User: The target is the cold shock-like protein CspLA from Gammaproteobacteria, or possibly one domain of it: MQTNIDTGFINAYNDFKGFGFIRRNKGKDVFFSIDDFNGEIKNIVIGLSITFEVVSKTKGPRAYNIRVTPEK
My starting antibody Fv is: VH: QVQLQQSGAEVMKPGASVKISCKGTGYDSALDEVEWVKQRPGHGLERIGEIKPDFNDINYNEKFRGKATFTADKSSKTAYMQLSSLTSEDSAVYYCARIYYLEPPEEYWGQGTSVTVSS VL: DVLMTQTPLSLPVSLGDQASISCRSSQSLLDTDGDNYLEWYLQKPGQSPKLLIYKASNRASGVPDRFSGSGSGTDFTLKISRVEAEDLGVYYCFQDFFRPGTFGGGTKLEIK

Predicted starting complex, target first:
């Protein structure tokens, strides 16, 4: 089984539409929906560091099981 | 039917600015991404950058930062690219392309806008 | 920037021949999701580019099954099993896995 966990930050989010894009250090921006967050999150802000499962969809990658990346 | 209609050909003098429009018809207002591409004869295709109007997200290829400026008018479903301080190197055909990220994915290209910069 | 190197630059064929076009990227286009973010476009004379293949091997809508893409990482191939007159033009590979997105130099498919 190959891991598909990645990290990035919220680069773009439309609060009305409830979806946006994650920027990674390497790779294509990843589409996400507010519904894909693991656990409750009240404020999605640009620059928020997150960890997520990346899944291939027809036009590009999509994030699932999104959670805030713990600080080190 | 989704169509991208670009503004007509432009003949410009060096140092001027030009604004190219890219109007979409037949698509939802949930605009995902508009990309801009330059094609010079003998130089192939070159990506200028993209704008995601509904997300206030604009990304330029660094080679074009300061040269190109993207804007959009969501109510008219029109994207714009302005090229400033024109030189002969800016003489090219410029394409816009629209990408949907939702299923099924669709990519549509405008017909191209020729810009000729002459002295 | 990621360099995309296409070979050959010109590919003369007879109608009905198989054609094969190579694209090599200076960095791997394989993502964590297991897909390669490499596209193929055809531009016919006087027309805008049209998407043929996305994610290295998937045909875009309306693209005949005589077109197939393959490869992974840095080496990719577009094959046309039986060239038809409508297939003539310039083929470009393209990546937008790394910013900025970059095109290959093009391969002109033309009649012998």
């Amino acid at each position: 089984m190959q891991t598909n966990i990645d990290t990035g930050f919220i680069n773009a989010y439309n609060d009305f539409k409830g979806f946006g894009f994650i920027r990674r250090n390497k790779g294509k921006d990843v589409f996400f929906s507010i519904d894909d967050f693991n656990g409750e999150i009240k404020n999605i802000v640009i620059g928020l560091s997150i960890t997520f499962e990346v899944v291939s969809k027809t036009k590009g990658p999509r994030a699932y099981n999104i959670r805030v990346t713990p600080e080190k | 039917q989704v169509q991208l209609q670009q503004s007509g050909a432009e003949v410009m003098k060096p140092g001027a600015s030009v604004k190219i429009s890219c109007k979409g018809t037949g698509y939802d207002s949930a605009l995902d991404e508009v990309e801009w591409v330059k094609q010079r004869p003998g130089h192939g295709l070159e990506r200028i950058g993209e704008i995601k109007p509904d997300f206030n997200d604009i990304n330029y290829n660094e080679k074009f930062r300061g040269k190109a400026t993207f804007t959009a008018d969501k109510s008219s479903k029109t994207a714009y690219m302005q090229l400033s301080s024109l030189t002969s190197e800016d003489s090219a055909v410029y394409y816009c392309a629209r990408i949907y990220y939702l299923e099924p994915p669709e990519e549509y290209w405008g017909q191209g806008t020729s810009v000729t910069v002459s002295s | 920037d990621v360099l995309m190197t296409q070979t050959p630059l010109s590919l003369p064929v007879s109608l009905g021949d198989q054609a094969s076009i190579s694209c090599r990227s200076s960095q791997s286009l394989l993502d964590t999701d297991g897909d390669n973010y490499l596209e193929w476009y055809l531009q016919k004379p006087g027309q805008s580019p049209k998407l043929l293949i996305y994610k290295a091997s998937n045909r875009a809508s309306g693209v005949p099954d005589r077109f197939s893409g393959s490869g992974s990482g840095t080496d990719f191939t577009l094959k046309i099993s039986r060239v038809e007159a409508e297939d003539l033009g310039v083929y470009y590979c393209f990546q937008d896995f790394f910013r900025p997105g970059t095109f290959g130099g093009g391969t002109k498919l033309e009649i012998k």
Where does it sit?

Expert: Every structure and binding outcome here is a computer prediction, with nothing measured. H: and L: mark the antibody's heavy and light chains, unprefixed residues are the target's, and numbering is sequential along each chain.

CDR-H2 covers the strands carrying N11 to N14 and the aromatic pair F19 and F21. CDR-L3 meets the loop from K26 to D29. CDR-L1 reaches N4, D6 and the strand from V54 to S56, while CDR-H3 and CDR-L2 flank the loop around T58 and K59. This design is our initial baseline.

User: If we introduce L:D31P + L:D35F + L:Y54W + L:D96N, should we expect the binder to improve?

Expert: No, expect a decline. In the baseline, L:D31 and L:D96 form salt bridges with R24 and K28, L:D35 hydrogen-bonds to S56, and framework residue L:Y54 rests against T58. The candidate has no reliable pose, but removing three acids from beside a basic surface is a plausible cause.

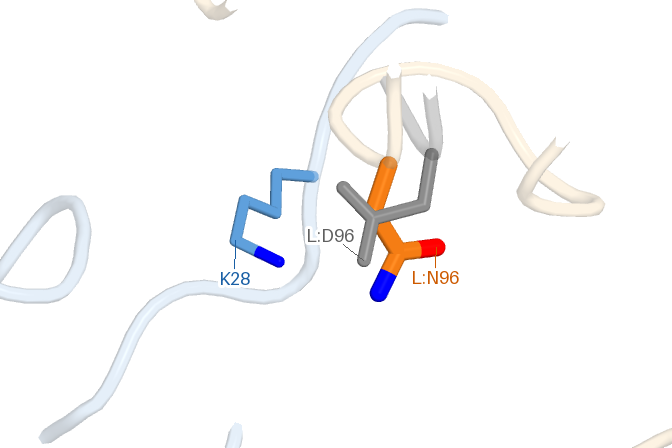
L:D96N near K28, overlaid on the baseline pose, with the old side chain gray, the new one orange and target residues blue. Here and below, any dashes link polar atoms that lie close in one sampled model; the description keeps to bonds found in a majority of the models.

User: Is H:E107D + L:K55N worth synthesizing if my goal is tighter binding?

Expert: Probably not; predicted binding looks unchanged. The shorter acid at H:107 still pairs with K59. L:N55 keeps the hydrogen bond to S56 but gives up the lysine's contacts with K57 and T58. Nearby, L:Y37 trades packing on K28 for a bond to S56, and L:E39 loses its salt bridge with K59. This edge appears to tolerate some rearrangement.

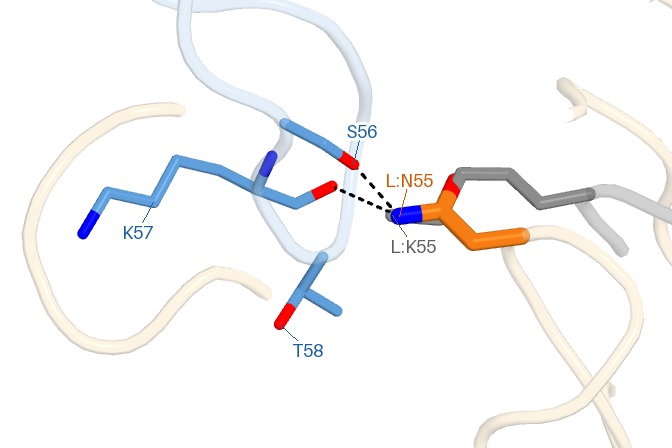
L:K55N beside S56, K57 and T58.

User: How does H:A30L + H:L102I stack up against the baseline on binding?

Expert: Roughly level, by prediction. H:A30 only grazes K17, and H:L102 only grazes F31. Neither replacement makes a lasting contact, so little is gained or lost.

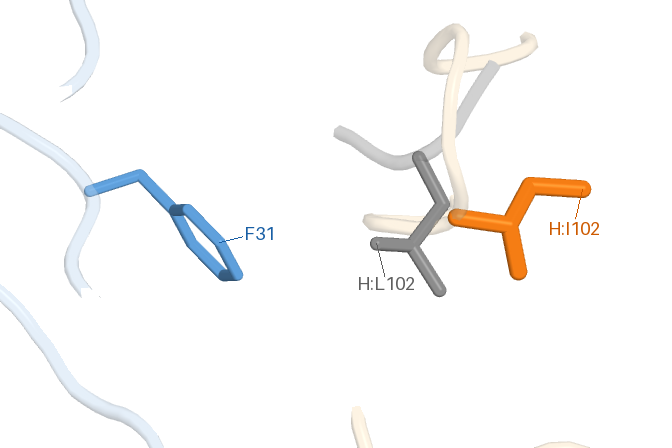
H:L102I near F31.

User: Should we expect an improvement from L:T32I + L:Y37H?

Expert: No, expect a steep decline, with no dependable pose. In CDR-L1, L:T32 lies against N4 and hydrogen-bonds to D6, while L:Y37 packs against K28, G60 and P61. Isoleucine lacks threonine's hydroxyl and histidine offers a smaller ring, so either could be responsible.

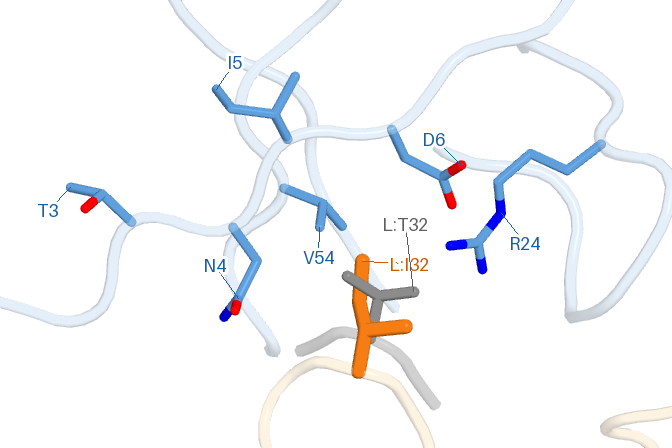
L:T32I among N4, D6, R24 and V54.

User: Is H:D54E + H:D57V + L:D31Q + L:F98Q worth making?

Expert: No, it is predicted to bind worse, and its placement is uncertain. H:D54 contacts N14 and pairs with K17, a charge that glutamate preserves. The other substitutions remove the groups that bond to N11, pair with R24 and pack on K26, respectively, making them likelier suspects.

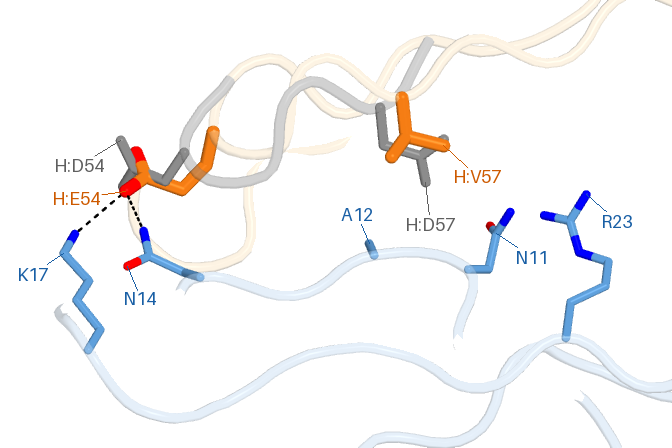
H:D57V and H:D54E near N11, N14, K17 and R23.

User: How does H:A30S + L:F97L compare with the baseline?

Expert: Ahead of it in the predictions, so this becomes the baseline. H:S30 brushes K17 just as alanine does. L:F97 lies across K26, G27 and K28, whereas leucine packs on G27 and makes a main-chain hydrogen bond with K28. The smaller side chain may let the two backbones meet, though the substitutions aren't tested separately. L:T32 also gains packing on D6, while the salt bridge from L:E39 to K59 drops out.

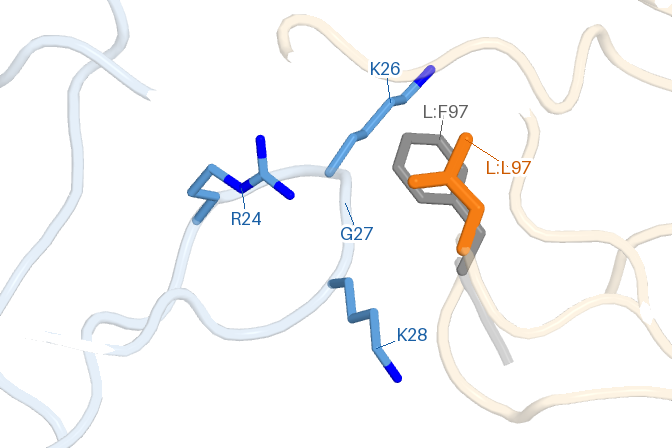
L:F97L beside R24, K26, G27 and K28.

User: If we introduce H:D54S + L:T32A, should binding improve?

Expert: No, expect it to weaken. H:S54 keeps the backbone bond to N14 and still touches K17, but cannot form the salt bridge. L:A32 loses the hydrogen bond to D6 and the packing on N4, D6 and V54, making a backbone bond to N4 instead. L:D33 gains contact with P61, apparently too little to offset the lost polar pairings.

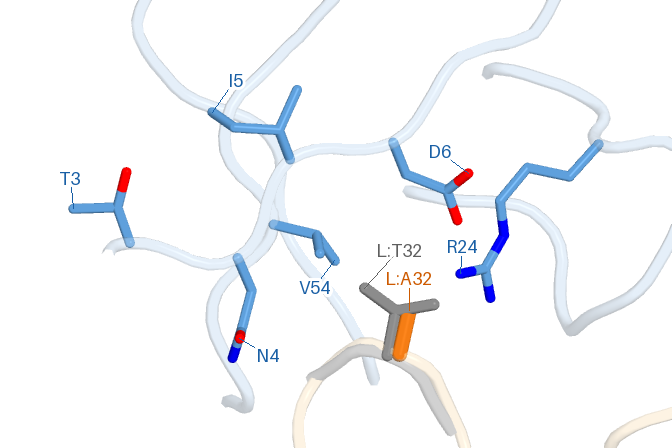
L:T32A among N4, D6, R24 and V54.

User: Would H:F55L + H:P105R + L:Y37L + L:L97V be worth synthesizing?

Expert: No, it is predicted to bind far worse, and no trustworthy pose emerges. H:F55 spreads over A12 to N14, K17 and F19 to F21, a patch that leucine probably covers poorly. The candidate also removes the L:Y37 ring, shortens the side chain against G27, and replaces the proline on T58 with a positive charge near K59. The blame can't be divided.

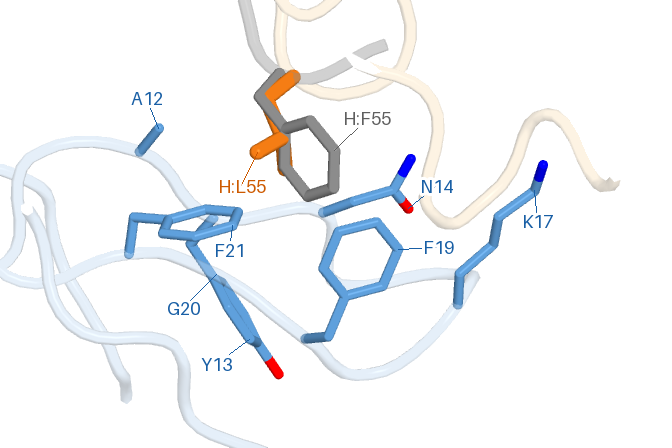
H:F55L over A12, Y13, N14, F19, G20 and F21.

User: Where does H:D57E + L:D96N stand against the baseline?

Expert: Behind it, as modelled. H:E57 keeps the bond to N11 and adds a salt bridge with R23, though it remains near the like-charged D29. Neutral L:N96 loses the salt bridge with K28 and hardly contacts it, and H:D54 loses packing on K17. The K28 pairing may matter more than the new one.

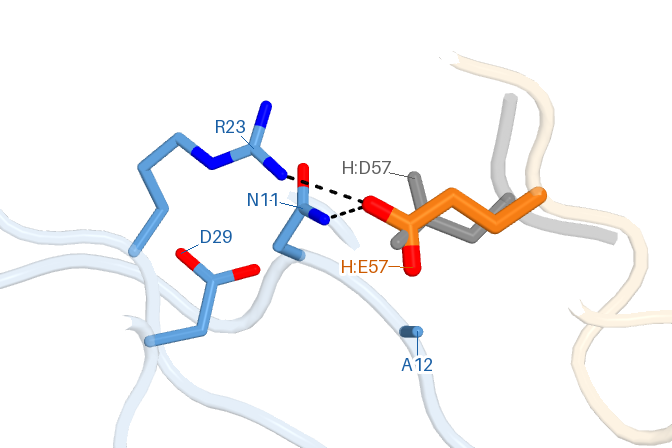
H:D57E near N11, A12, R23 and D29.

User: Should H:F55T + L:T32Q + L:Y37I + L:D96Y improve the binder?

Expert: No, expect a large decline. The baseline uses these positions to cover the F19 and F21 patch, bond to D6, pack against G60 and P61, and pair with K28. No pose is convincing, but losing two rings and an acid at such separate sites plausibly undermines the whole fit.

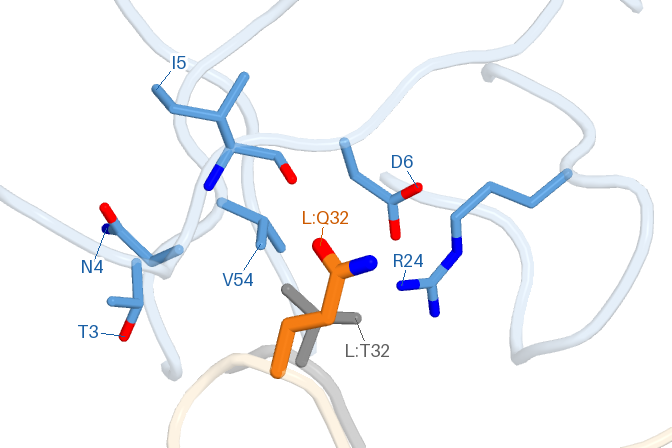
L:T32Q near N4, D6 and V54, overlaid on the baseline pose.

User: Is H:L102T + H:P105M + L:Y37E + L:R99Q worth making for tighter binding?

Expert: No, predicted binding is much weaker, with the pose unresolved. H:L102 only skims K59, and H:P105 sits on T58. Glutamate at L:37 might seem suited to K28, but it cannot supply tyrosine's flat packing surface. Glutamine at L:99 also removes the charge that pairs with D29. Both are plausible costs.

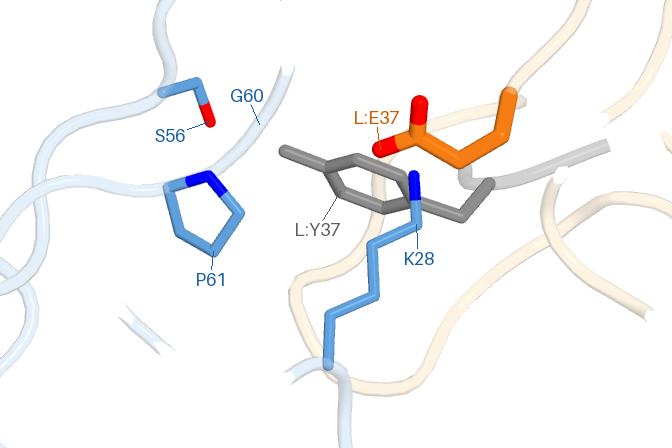
L:Y37E beside K28, S56, G60 and P61.

User: How does L:Q27D + L:D31N + L:D96E + L:R99D stack up?

Expert: Far behind the baseline in the predictions, and without a credible pose. L:Q27 has no regular target partner. The other substitutions neutralize the acid facing R24, lengthen the one facing K28, and reverse the charge facing D29. An acid at L:99 could suit nearby R23 but would probably repel D29, so adding negative charge isn't automatically helpful here.

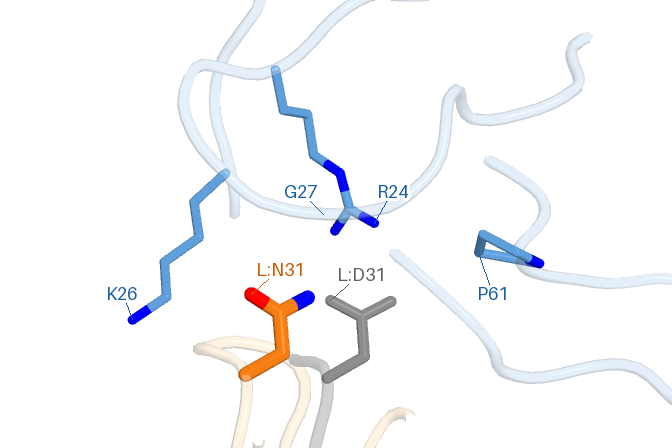
L:D31N near R24, K26, G27 and P61.

User: If we introduce H:K52Y + L:D33V, should we expect a gain?

Expert: No, expect a sharp drop. H:K52 packs against F21, and L:D33 lies along V54, V55 and S56. More hydrophobic replacements look reasonable for those partners, yet the candidate has no reliable placement. The contacts don't explain why.

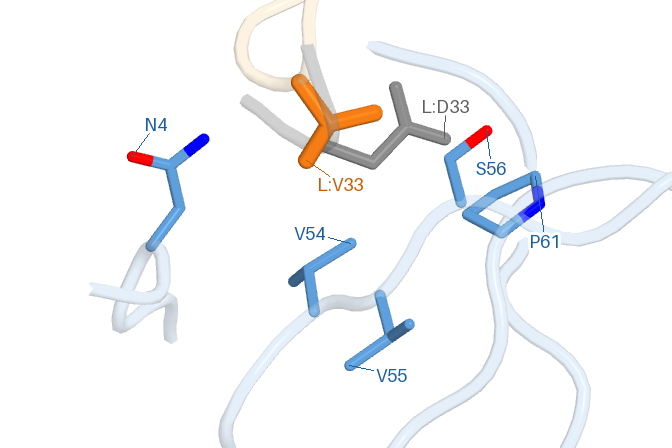
L:D33V beside N4, V54, V55, S56 and P61.

User: Is L:D31S + L:F98L worth synthesizing?

Expert: No, it is expected to bind much worse, and its pose is unclear. Serine cannot reproduce the L:D31 salt bridge with R24, and leucine offers K26 no aromatic face. Proline, glutamine and asparagine at L:31 also appear in weaker candidates, which suggests the charge matters, although other substitutions always accompany them.

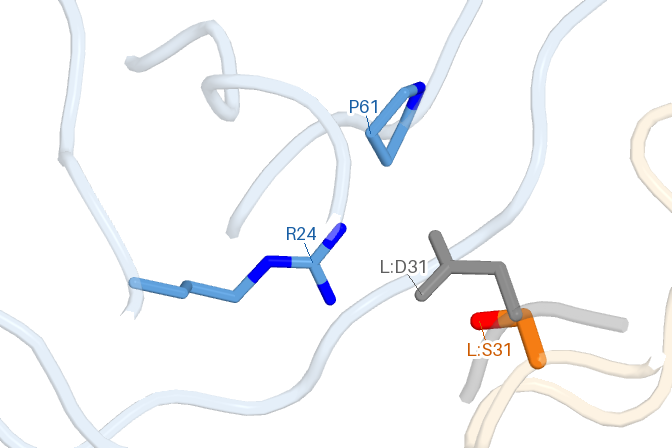
L:D31S near R24 and P61.

User: How does H:D32P + L:Y37F fare against the baseline?

Expert: Far behind it by prediction, with no settled pose. H:D32 only brushes K17, though proline could distort CDR-H1. Phenylalanine keeps the ring that L:Y37 sets against K28, G60 and P61, dropping just the hydroxyl. The baseline contacts offer no clear reason for so large a loss.

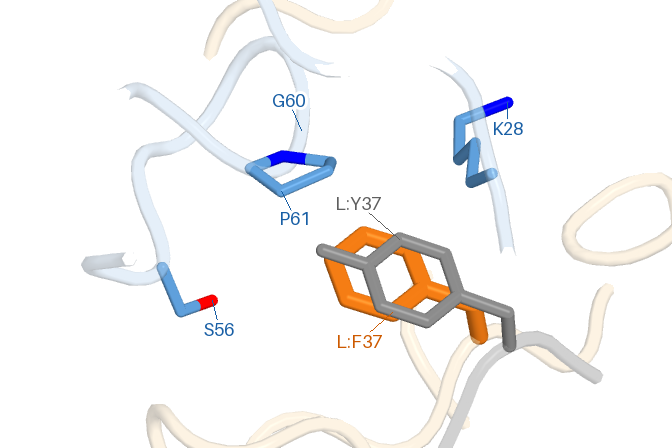
L:Y37F near K28, S56, G60 and P61, overlaid on the baseline pose.

User: Should we expect H:Y100H + H:P104I to improve binding?

Expert: Yes, improvement is expected, and this becomes the baseline. Neither original CDR-H3 residue holds a steady target contact. H:H100 now makes a backbone hydrogen bond to K59, and H:I104 lightly touches T58. With so little new side-chain contact, the benefit may come from a loop shape that better matches the target's.

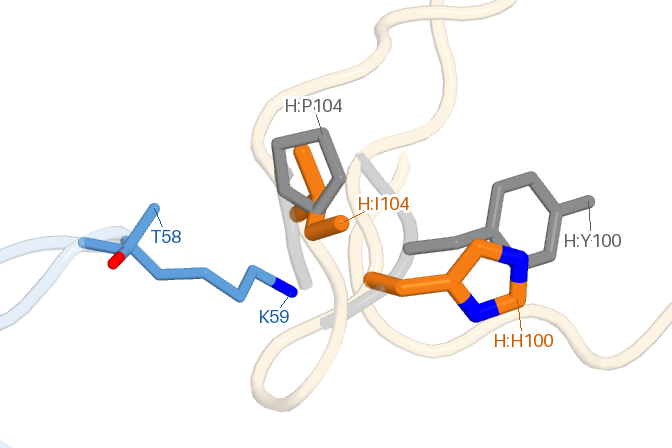
H:Y100H and H:P104I beside T58 and K59.

User: Is L:T32S + L:Y37F worth making?

Expert: No, it is predicted to bind far worse and cannot be placed with confidence. Serine keeps a hydroxyl for D6 but lacks the methyl that may help L:T32 pack among N4, D6 and V54. L:Y37F now appears in two steep declines with different partners. That suggests the tyrosine hydroxyl matters, though the baseline shows no hydrogen bond from it to the target.

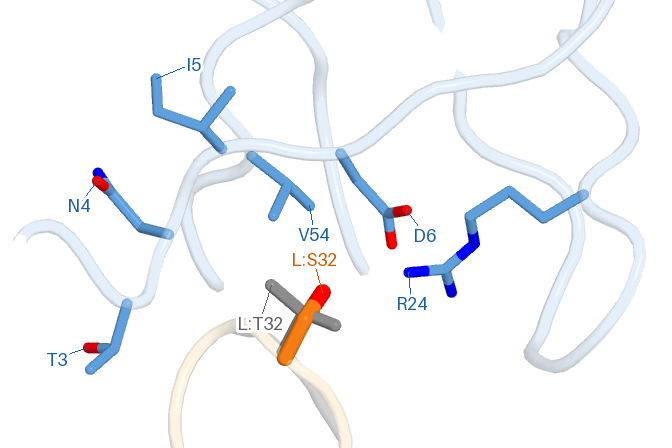
L:T32S near N4, D6 and V54, overlaid on the baseline pose.

User: How does H:E33I + H:D54E + H:N59D + L:R99K stack up against the baseline?

Expert: Far ahead of it in the predictions, so it takes over as the baseline. H:D59 turns a hydrogen bond with R23 into a salt bridge, despite sitting near D29. H:E54 keeps the K17 salt bridge and still bonds to N14, so its presence in an earlier weaker candidate needn't count against it. L:K99 still pairs with D29 and remains near R23, but no longer packs against that like charge.

Neither residue at H:33 makes steady contact, yet nearby H:L31 now packs on F19 and F31. H:Y101 shifts from F19 to K28, and L:T32 loses packing on D6. Better charge matching and aromatic coverage may both contribute, but no substitution is isolated.

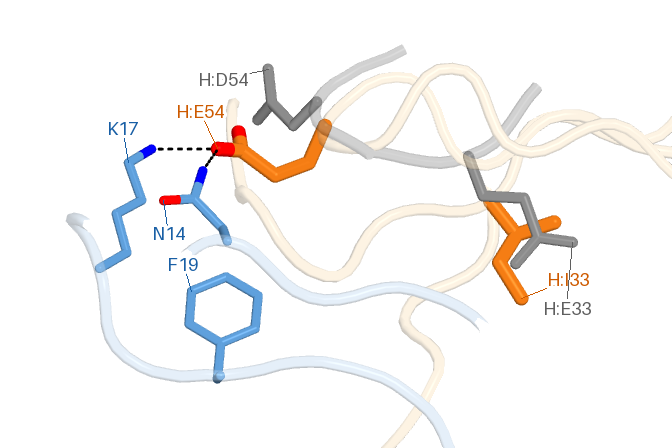
H:D54E and H:E33I near N14, K17 and F19.

User: Which design comes out best overall?

Expert: That last candidate, which has a confidently modelled interface and is predicted to bind far better than the start. It carries H:A30S + H:E33I + H:D54E + H:N59D + H:Y100H + H:P104I + L:F97L + L:R99K.

Its sequence is: VH: QVQLQQSGAEVMKPGASVKISCKGTGYDSSLDIVEWVKQRPGHGLERIGEIKPEFNDIDYNEKFRGKATFTADKSSKTAYMQLSSLTSEDSAVYYCARIHYLEIPEEYWGQGTSVTVSS VL: DVLMTQTPLSLPVSLGDQASISCRSSQSLLDTDGDNYLEWYLQKPGQSPKLLIYKASNRASGVPDRFSGSGSGTDFTLKISRVEAEDLGVYYCFQDLFKPGTFGGGTKLEIK

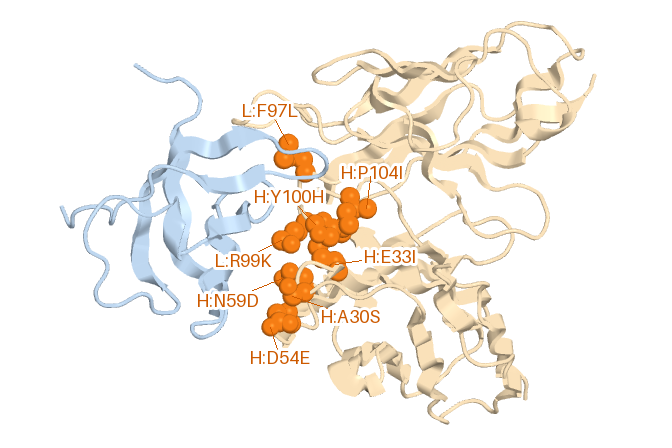
The final complex, with the target pale blue, the binder pale orange and side chains that differ from the start as orange spheres.

User: So what does this target want from a binder?

Expert: The predictions favor hydrophobic cover for its exposed aromatics, surrounded by well-placed charges. H:F55 covers the patch around F19 and F21, H:L31 reaches those rings and F31, and H:Y101 and H:K52 also pack on F21. Tyrosine at L:37 sits against K28, G60 and P61, and every candidate replacing it is predicted to be far weaker.

Acids are favored at H:54 for K17, H:57 and H:59 for R23, H:107 for K59, L:31 for R24 and L:96 for K28. Either aspartate or glutamate appears workable at H:54 and H:107. D29 calls for a positive partner at L:99, and D6 is best served by threonine at L:32. The best design also uses main-chain bonds, from L:L97 to K28 and from CDR-H3 to the stretch from T58 to G60.

The predictions argue against shrinking H:F55, replacing L:Y37 even with phenylalanine, neutralizing the acids at H:54, L:31 or L:96, or removing the positive charge at L:99. Because substitutions always come in groups, each of these preferences is an inference. The gains come from candidates that keep these anchors and adjust the loops around them.